# Editing a minibinder against a germin-like protein

The starting design is a 77-residue minibinder modelled against a germin-like protein from Pentapetalae, possibly a single domain of it. All structures and binding outcomes here are computed by a model, not measured.

Target: MCPHTHPRGGEIIFVVDGALTVGTVDSNGKLYKNVLQKGDVFVFPKGLPHYQANFDKANKAVVVSAFGSSNAGTVSLPKNLFGSSIPDEVLTKAFKISADTVQQLRTGQN

Starting design: DLYEELAAAIVEMAVDRDYEEPVEIKKDGKVVLTLKLDPETGIIRVKSYGISDKELIRKMIKNFRSIGYNNANLIEI

Predicted starting complex, target first:
Amino acid sequence: MCPHTHPRGGEIIFVVDGALTVGTVDSNGKLYKNVLQKGDVFVFPKGLPHYQANFDKANKAVVVSAFGSSNAGTVSLPKNLFGSSIPDEVLTKAFKISADTVQQLRTGQN
Amino acid sequence: DLYEELAAAIVEMAVDRDYEEPVEIKKDGKVVLTLKLDPETGIIRVKSYGISDKELIRKMIKNFRSIGYNNANLIEI
Repeated sequence: MCPHTHPRGGEIIFVVDGALTVGTVDSNGKLYKNVLQKGDVFVFPKGLPHYQANFDKANKAVVVSAFGSSNAGTVSLPKNLFGSSIPDEVLTKAFKISADTVQQLRTGQN
Repeated sequence: DLYEELAAAIVEMAVDRDYEEPVEIKKDGKVVLTLKLDPETGIIRVKSYGISDKELIRKMIKNFRSIGYNNANLIEI
């Protein structure tokens, strides 16, 4: 799953089977990354960017996912940054990339 | 109930990053679950003894819901 946030509730995950690659970025920009195995628990704090992905094409990861809100919400960072109407000039300046690169990233969100 | 105890311990470990001591949860005097937080990574390692995976999954979902994590589901990734 692409990097995202849950604006209204934190998330706890518990790995039942397989392996899951995770990471979260704190407010100082430090990445806490891990590969979770069966029996591992990880917490994604409310509002912080995080990702979870299974890079094993042969085996599924089975997890219990629990949110501290019935409506935690999900903000997808690539989709909301490049698939919205944020002006090109804001994105080119923020990411220090060309307008052509912004257009390529927007096309990838379709 | 030992599954409520498990869920509560997970929440405590997630909040207290300096929680270094392992937690043992017993049933009838025998250790059935252990939990250990790695404070550098934030991983909580849960090990079970004599509990089936299906039972553990079902109980975890129920008990997370009971402590305020109402949106708790089994998912495949």

Two binder strands pair with the target through backbone hydrogen bonds: strand 3 with target G39 and V41, and strand 4 along target A61 to F67. The binder's helix 2 covers a hydrophobic face formed by target I12, F14, V16, V64 and A66. Binder R45 and D53 form salt bridges with target D40 and K38, respectively.

Each step changes binder residues in the baseline, the best design so far.

## Step 1: V46I + F64L

V46, in strand 3, touches target F14 and bonds to the backbone of target G39. F64, in helix 2, rests on target I12, V64 and A66.

The variant's predicted affinity increases, and it becomes the baseline. I46 keeps both contacts and also reaches target V41, while L64 only grazes its three neighbours. The extra carbon at 46 may fill a gap, or leucine may let the helix settle more easily.

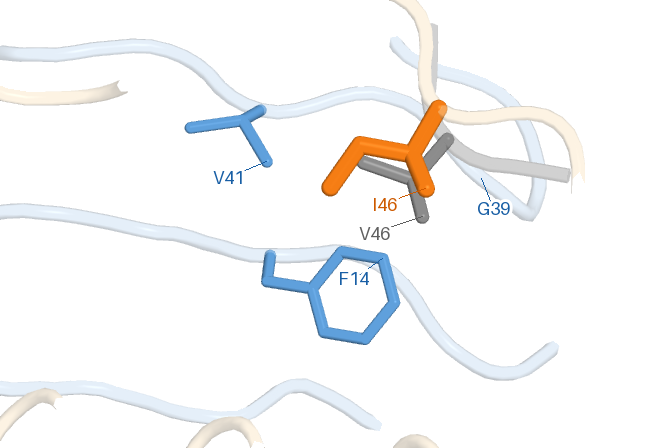
V46I with target F14, G39 and V41, showing the old side chain in gray, the new one in orange and target residues in blue. Only one of the repeated predictions is pictured each time, with dashes for its possible hydrogen bonds; only those that persist from model to model count as bonds in the text.

## Step 2: Y69M + I77Q

Y69, in a loop, lies against target I12, A66, F67 and G68. The terminal I77 touches target L20 and V63.

With these changes, the binder is predicted to bind more loosely, so the baseline stays. M69 keeps the same partners, while Q77 trades target V63 for A61. Flexible methionine may cover the patch less well than a ring, and polar glutamine may suit its hydrophobic surroundings poorly.

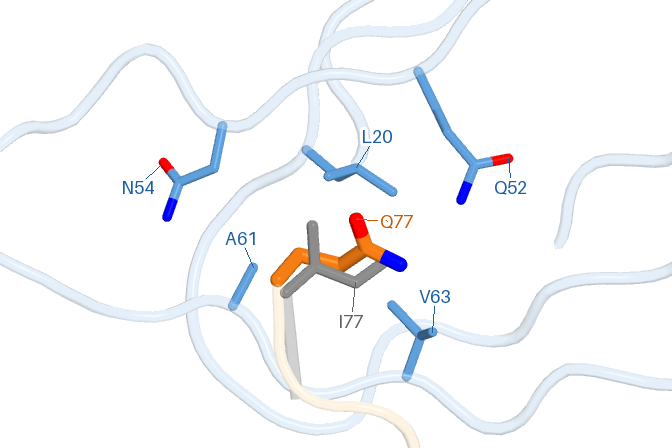
I77Q with target L20, N54, A61 and V63.

## Step 3: I44F + G68T

I44, in strand 3, meets target V41 through both backbone and side chain. Binder G68 brushes target F67 and G68.

After I44F + G68T, predicted affinity is far lower, and both changes are dropped. The model cannot place the binder reliably, leaving no contacts to interpret. The loop may need a backbone shape that glycine adopts more easily than threonine.

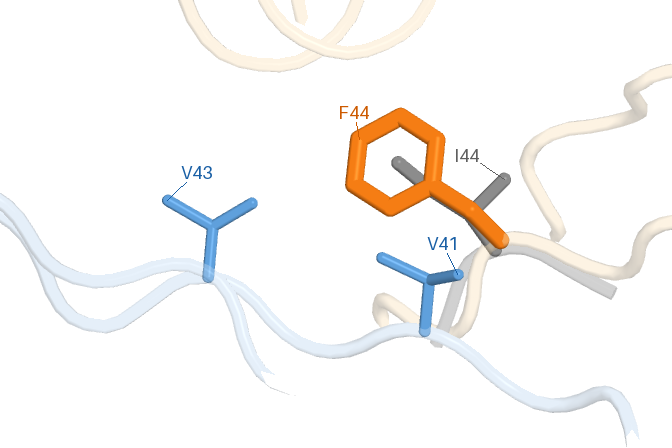
I44F with target V41 and V43.

## Step 4: A14V + I44V + L56V

A14, in helix 1, touches target V43. I44 sits on target V41, and L56, in helix 2, on target F14.

Against the baseline, the computed outcome is strongly negative, and the variant is set aside. V14 keeps its contact, but V44 retains only its backbone bond and V56 has no consistent partner. Valine is probably too short at 44 and 56.

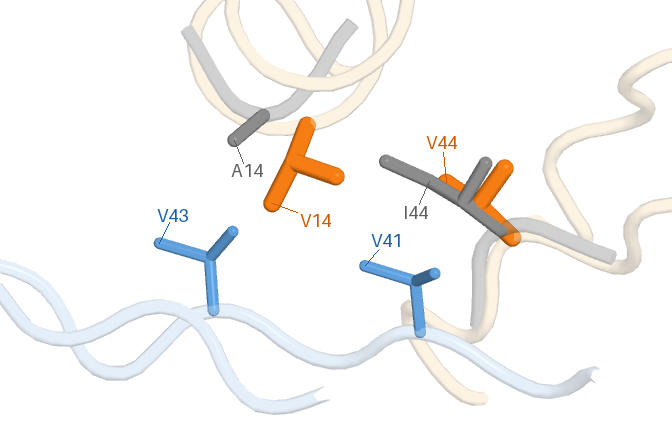
I44V and A14V with target V41 and V43.

## Step 5: Y69W + N71I

Y69 covers the patch around target I12 and A66. N71, in strand 4, touches target F67 and hydrogen-bonds to the backbone of target F67 and S69.

The variant's predicted affinity decreases, and the baseline holds. W69 extends to target G10 and E11, but I71 cannot make asparagine's side-chain hydrogen bonds. Their loss may outweigh the added coverage, or tryptophan may fit awkwardly.

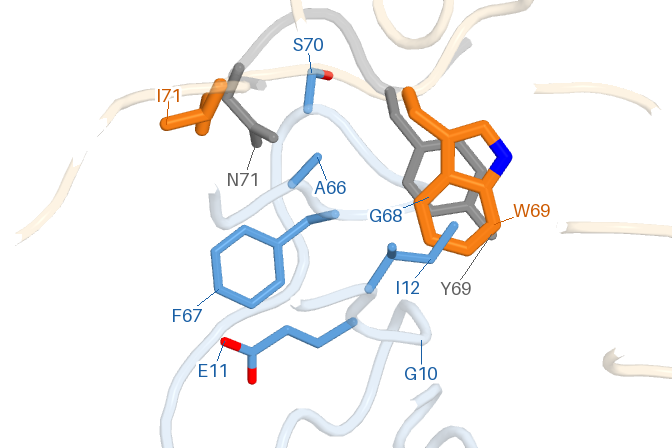
Y69W and N71I with target G10, E11, I12, A66, F67, G68 and S70.

## Step 6: I43T + A72I + N73Q

I43, in strand 3, touches target N34, L36 and D40. In strand 4, A72 skims target S65 and A66, and N73 pairs with the backbone of target S65.

With all three in place, the binder is predicted to bind more tightly, and they carry forward. T43 hydrogen-bonds to target N34, I72 rests against target A66, and Q73 keeps the pairing. Elsewhere, binder R17 gains target Y32, though binder I10 and I46 lose some packing. Threonine plausibly suits its partly polar site and isoleucine fills spare room, but their effects are not separated.

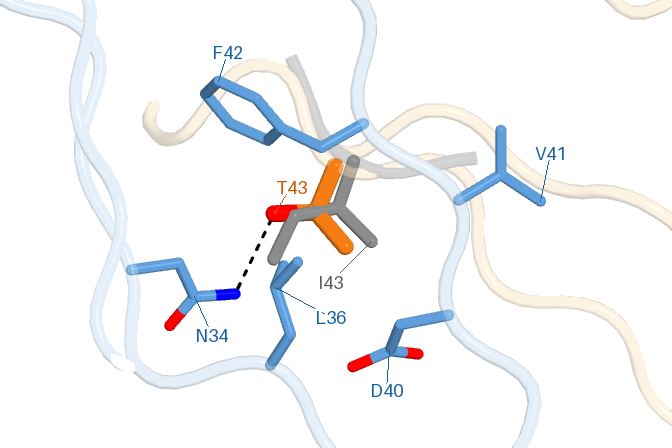
I43T with target N34, L36, D40, V41 and F42.

## Step 7: I44F + N71L

I44 and N71 each make a backbone bond and a side-chain contact, with target V41 and F67 respectively.

After I44F + N71L, predicted affinity is lower, and neither is kept. All those contacts survive and L71 adds target S70, so contacts do not explain the decline. F44 can be accommodated here, which casts suspicion on G68T in step 3.

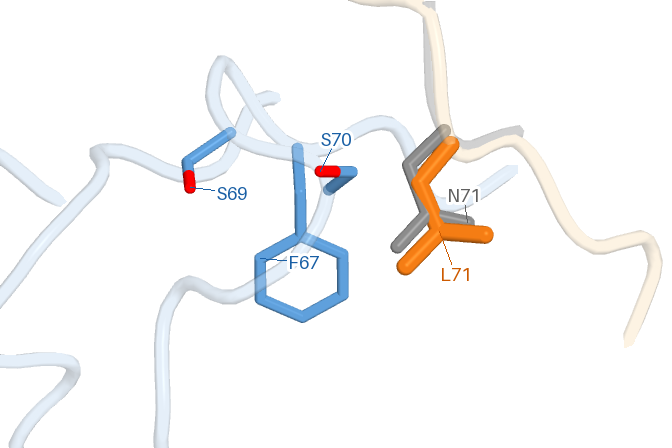
N71L with target F67, S69 and S70.

## Step 8: I61M + Y69V

I61, in helix 2, now only grazes target V64. Y69 spans target E11, I12, A66, F67 and G68.

The computed effect on binding is strongly negative, so the baseline stands. M61 reaches target V64, but V69 retains only target A66 and F67. Valine seems too small for this broad patch.

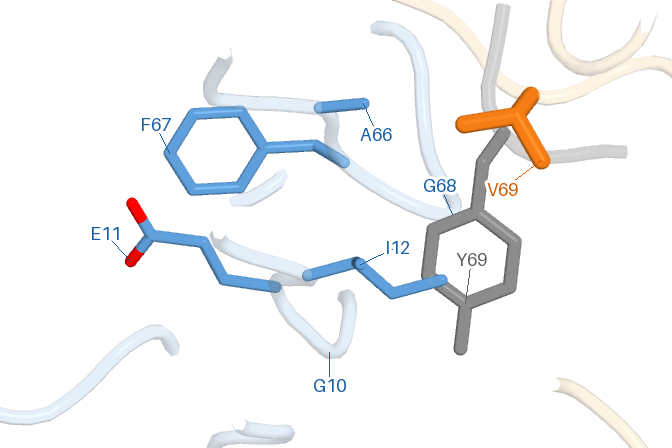
Y69V with target G10, E11, I12, A66, F67 and G68.

## Step 9: Y69F + N71D

Y69 covers that same patch, while N71 lies against target F67 and pairs with its backbone.

The variant's predicted affinity increases, making it the new baseline. F69 keeps tyrosine's partners and adds target G10. D71 preserves the pairing and shifts its side-chain contact to target S70. Losing the hydroxyl may let the ring sit closer, and aspartate may suit the serine-rich target loop; either could account for the gain.

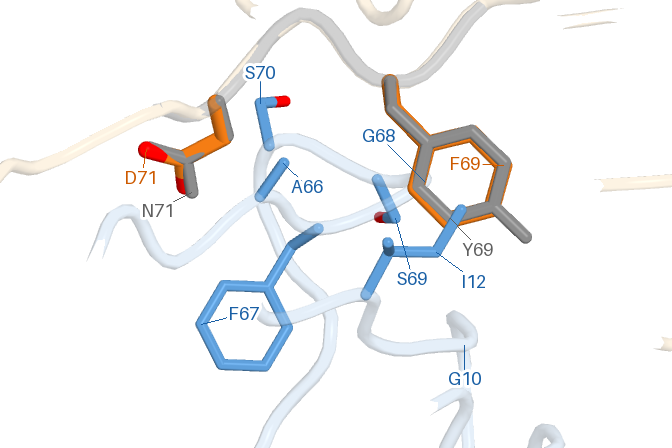
Y69F and N71D with target G10, I12, A66, F67, G68, S69 and S70.

## Step 10: I61V + L64A

I61 lightly touches target V64, and L64 now rests on target I12 and A66.

With this pair, the binder is predicted to bind far more loosely, and the variant is discarded. V61 remains marginal, and A64 just brushes target A66. Shrinking both probably leaves a hollow beneath helix 2.

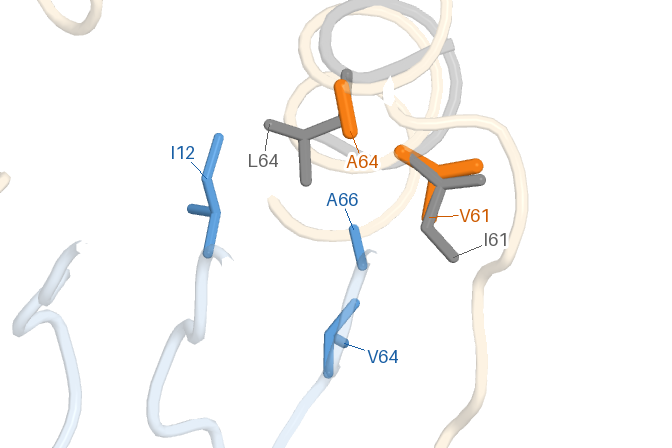
L64A and I61V with target I12, V64 and A66.

## Step 11: T41P + R45K + L56A

T41, in a loop, touches target N34. R45 forms the salt bridge with target D40, and L56 covers target F14.

After these changes, predicted affinity is far lower, and the baseline remains. No dependable binding arrangement emerges. Proline could distort the loop, lysine could miss arginine's geometry despite its charge, and alanine removes hydrophobic bulk.

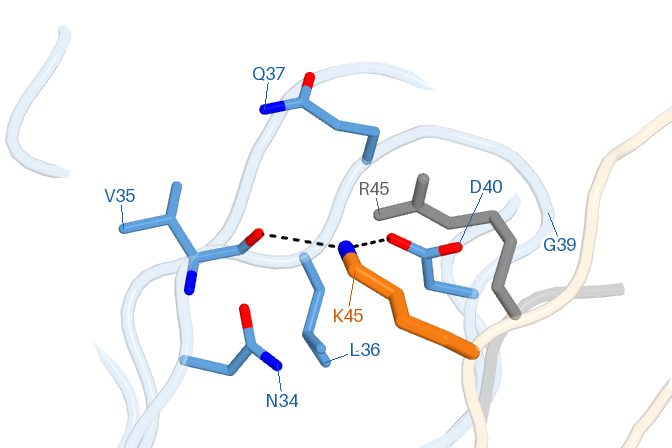
R45K with target N34, L36, Q37, G39 and D40.

## Step 12: R45W + I72F

R45 pairs with target D40, and I72 sits against target A66.

Relative to the baseline, the computed outcome is strongly negative, and both changes are dropped. The binder's placement is again uncertain. Tryptophan cannot form the salt bridge, and either new ring might crowd the paired strands.

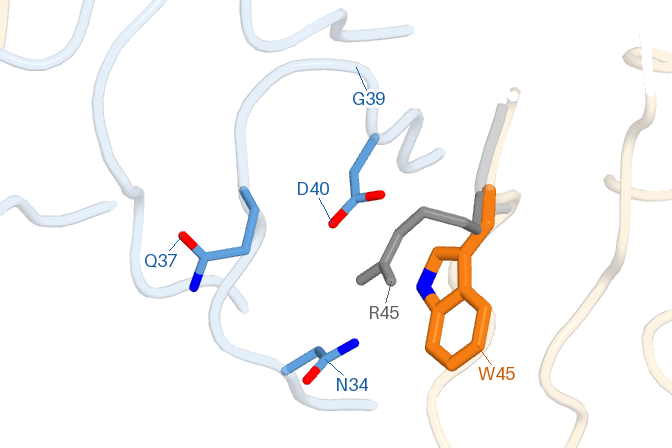
R45W with target N34, Q37, G39 and D40.

## Step 13: F69Y + Q73H

F69 covers target G10 to I12 and A66 to G68. Q73 bonds to the backbone of target S65.

The variant's predicted affinity decreases, so it is not retained. Y69 has the same partners and H73 adds target F67, but binder I10 and L74 lose target V41 and V64, respectively. This fits a preference for phenylalanine at 69, though histidine could be responsible.

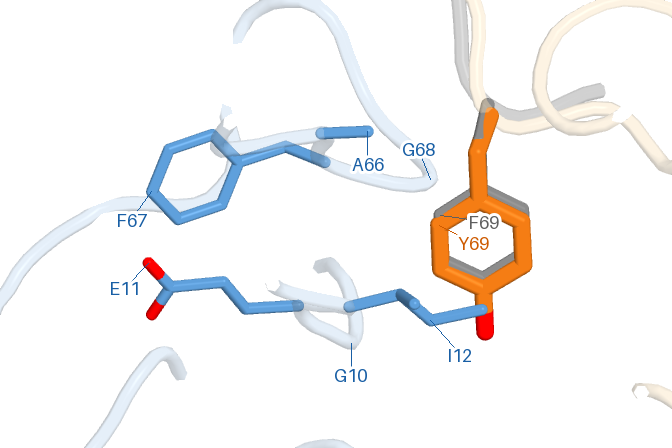
F69Y with target G10, E11, I12, A66, F67 and G68.

## Step 14: T43D + R45Q + L64K

T43 hydrogen-bonds to target N34 and touches target L36 and D40. R45 bridges to target D40, and L64 covers target I12 and A66.

With these three, the binder is predicted to bind far more loosely, and none carries forward. The model finds no trustworthy complex. Aspartate may repel target D40 just as glutamine removes its counter-charge, while lysine brings charge to a hydrophobic face.

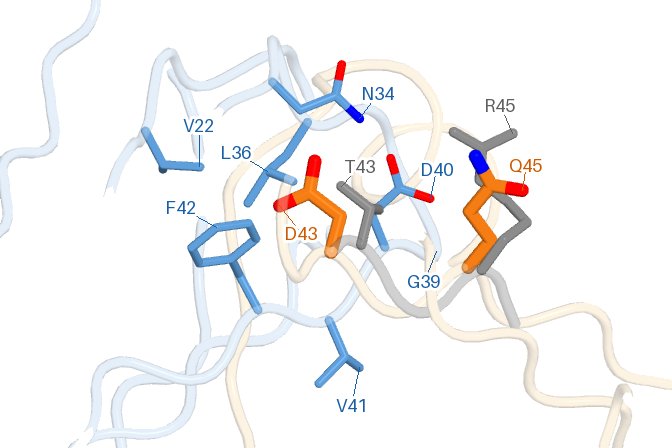
T43D and R45Q laid onto the earlier design's pose, with target N34, L36, G39, D40, V41 and F42.

## Step 15: I61H + L64A

I61 skims target V64, while L64 contacts target I12 and A66.

After I61H + L64A, predicted affinity is far lower, and the baseline is unchanged. H61 reaches target V64, but A64 again has only a faint contact with target A66. Two large losses sharing L64A suggest that 64 needs bulk, although position 61 changes in both.

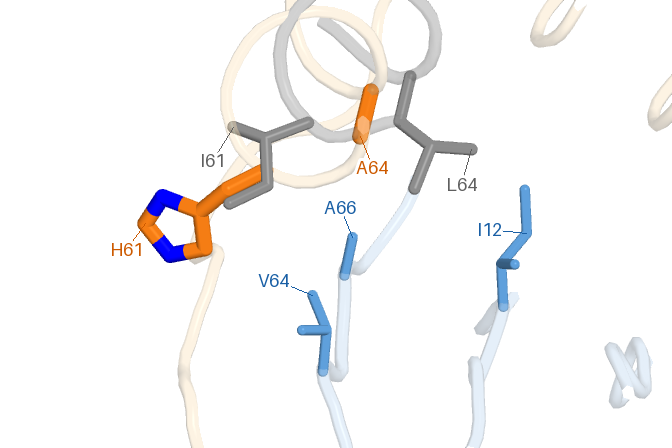
L64A and I61H with target I12, V64 and A66.

## Step 16: F69I + I77V

F69 spans the patch between target G10 and G68. I77 touches target L20 and makes backbone bonds to target N54 and A61.

The computed outcome is strongly negative for binding, and the variant is set aside. V77 keeps those interactions, but I69 only grazes the patch and binder L64 loses its contacts. As in step 8, a branched aliphatic side chain seems a poor substitute for the ring.

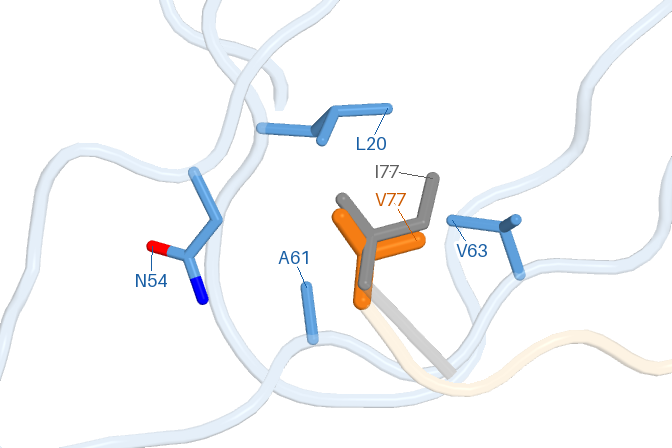
I77V with target L20, N54, A61 and V63.

## Step 17: I57F + F69W

I57, in helix 2, touches target V16, and F69 occupies the patch around target I12 and A66.

The variant's predicted affinity decreases sharply, so the baseline stays. F57 adds target F14 and W69 keeps its partners, yet binder L64 loses its contacts and binder D71 its backbone bond to target F67. The larger side chains may prop the interface apart.

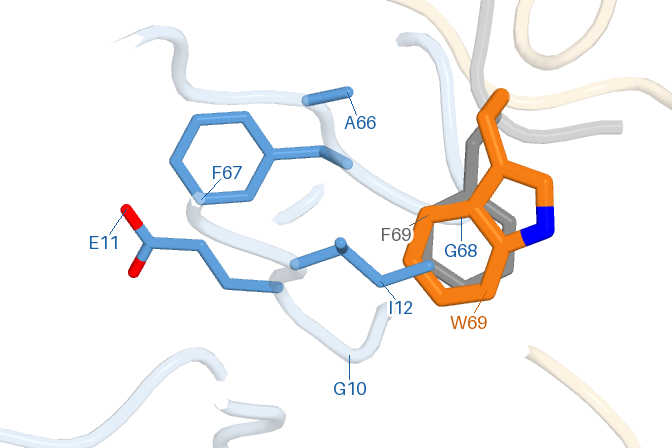
F69W with target G10, E11, I12, A66, F67 and G68.

## Step 18: R17D + E40M

R17 lies against target Y32 and hydrogen-bonds to the backbone of target V43. E40, also in a loop, brushes target Y32.

With this pair, the binder is predicted to bind more loosely, and neither is kept. The hydrogen bond disappears, and both new residues only skim target Y32. Aspartate probably lacks the reach, and it cannot donate a hydrogen bond as arginine does.

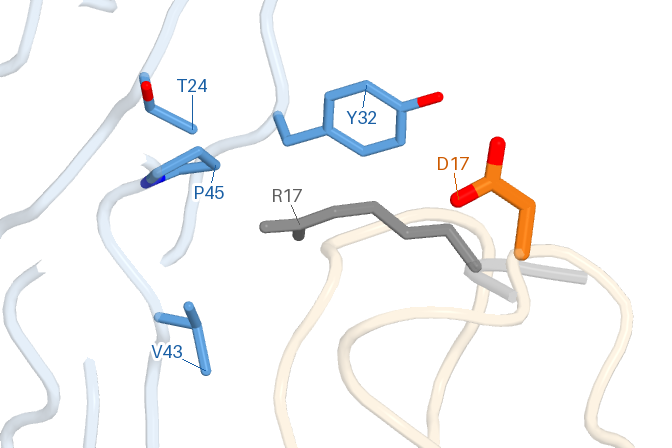
R17D with target T24, Y32, V43 and P45.

## Step 19: I57Y + I61L + I77L

I57 touches target V16, I61 grazes target V64, and I77 rests on target L20.

After these changes, predicted affinity is lower, and the baseline holds. Y57 and L61 both reach target V64 and L77 keeps its interactions, but binder I10 and I75 lose target V41 and V63, respectively. Extra bulk on helix 2 may disturb packing elsewhere.

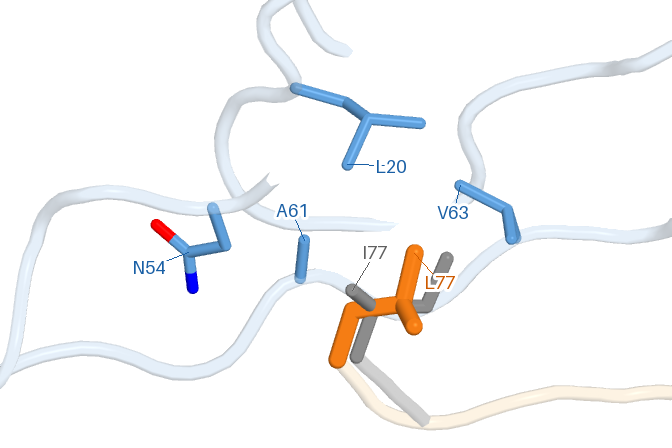
I77L with target L20, N54, A61 and V63.

## The resulting design

The best design comes from step 9 and carries I43T + V46I + F64L + Y69F + N71D + A72I + N73Q. It is predicted to bind far better than the start, with a confidently modelled interface.

Final design: DLYEELAAAIVEMAVDRDYEEPVEIKKDGKVVLTLKLDPETGTIRIKSYGISDKELIRKMIKNLRSIGFNDIQLIEI

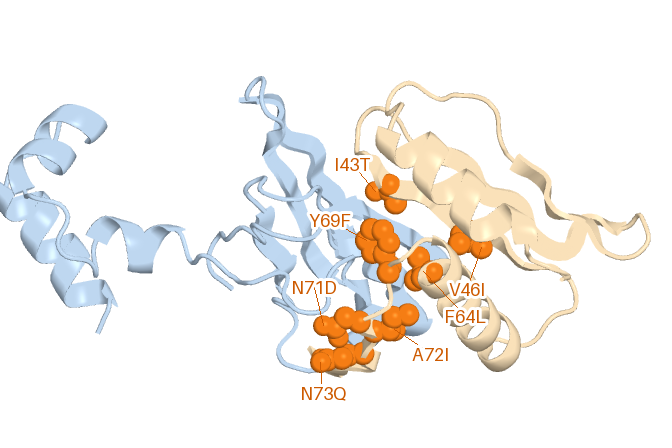
The whole final complex, with the target in pale blue, the binder in pale orange and side chains that differ from the start as orange spheres.

## What this target wants from a binder

Because changes always come in groups, single-position preferences are inferences. The predictions favor two paired strands: binder 44 and 46 against target V41 and G39, and binder 70 to 77 along target F67 to A61.

Over the target's hydrophobic face, they favor medium aliphatic side chains: leucine at binder 56 and 64, and isoleucine at 44, 46, 57, 61, 72 and 77. Binder 69 does best with phenylalanine, covering the patch around target I12 and A66.

At the polar margins, they favor binder R45 opposite target D40, binder T43 beside target N34, binder R17 reaching target Y32 and V43, and binder D71 near target S70.

The predictions argue against shrinking binder 56, 64 or 69, replacing binder R45 or G68, placing aromatic bulk at 57 or tryptophan at 69, and putting charge on the hydrophobic face. Added contacts at one position often come with losses elsewhere, so the fit of the whole interface appears to matter most.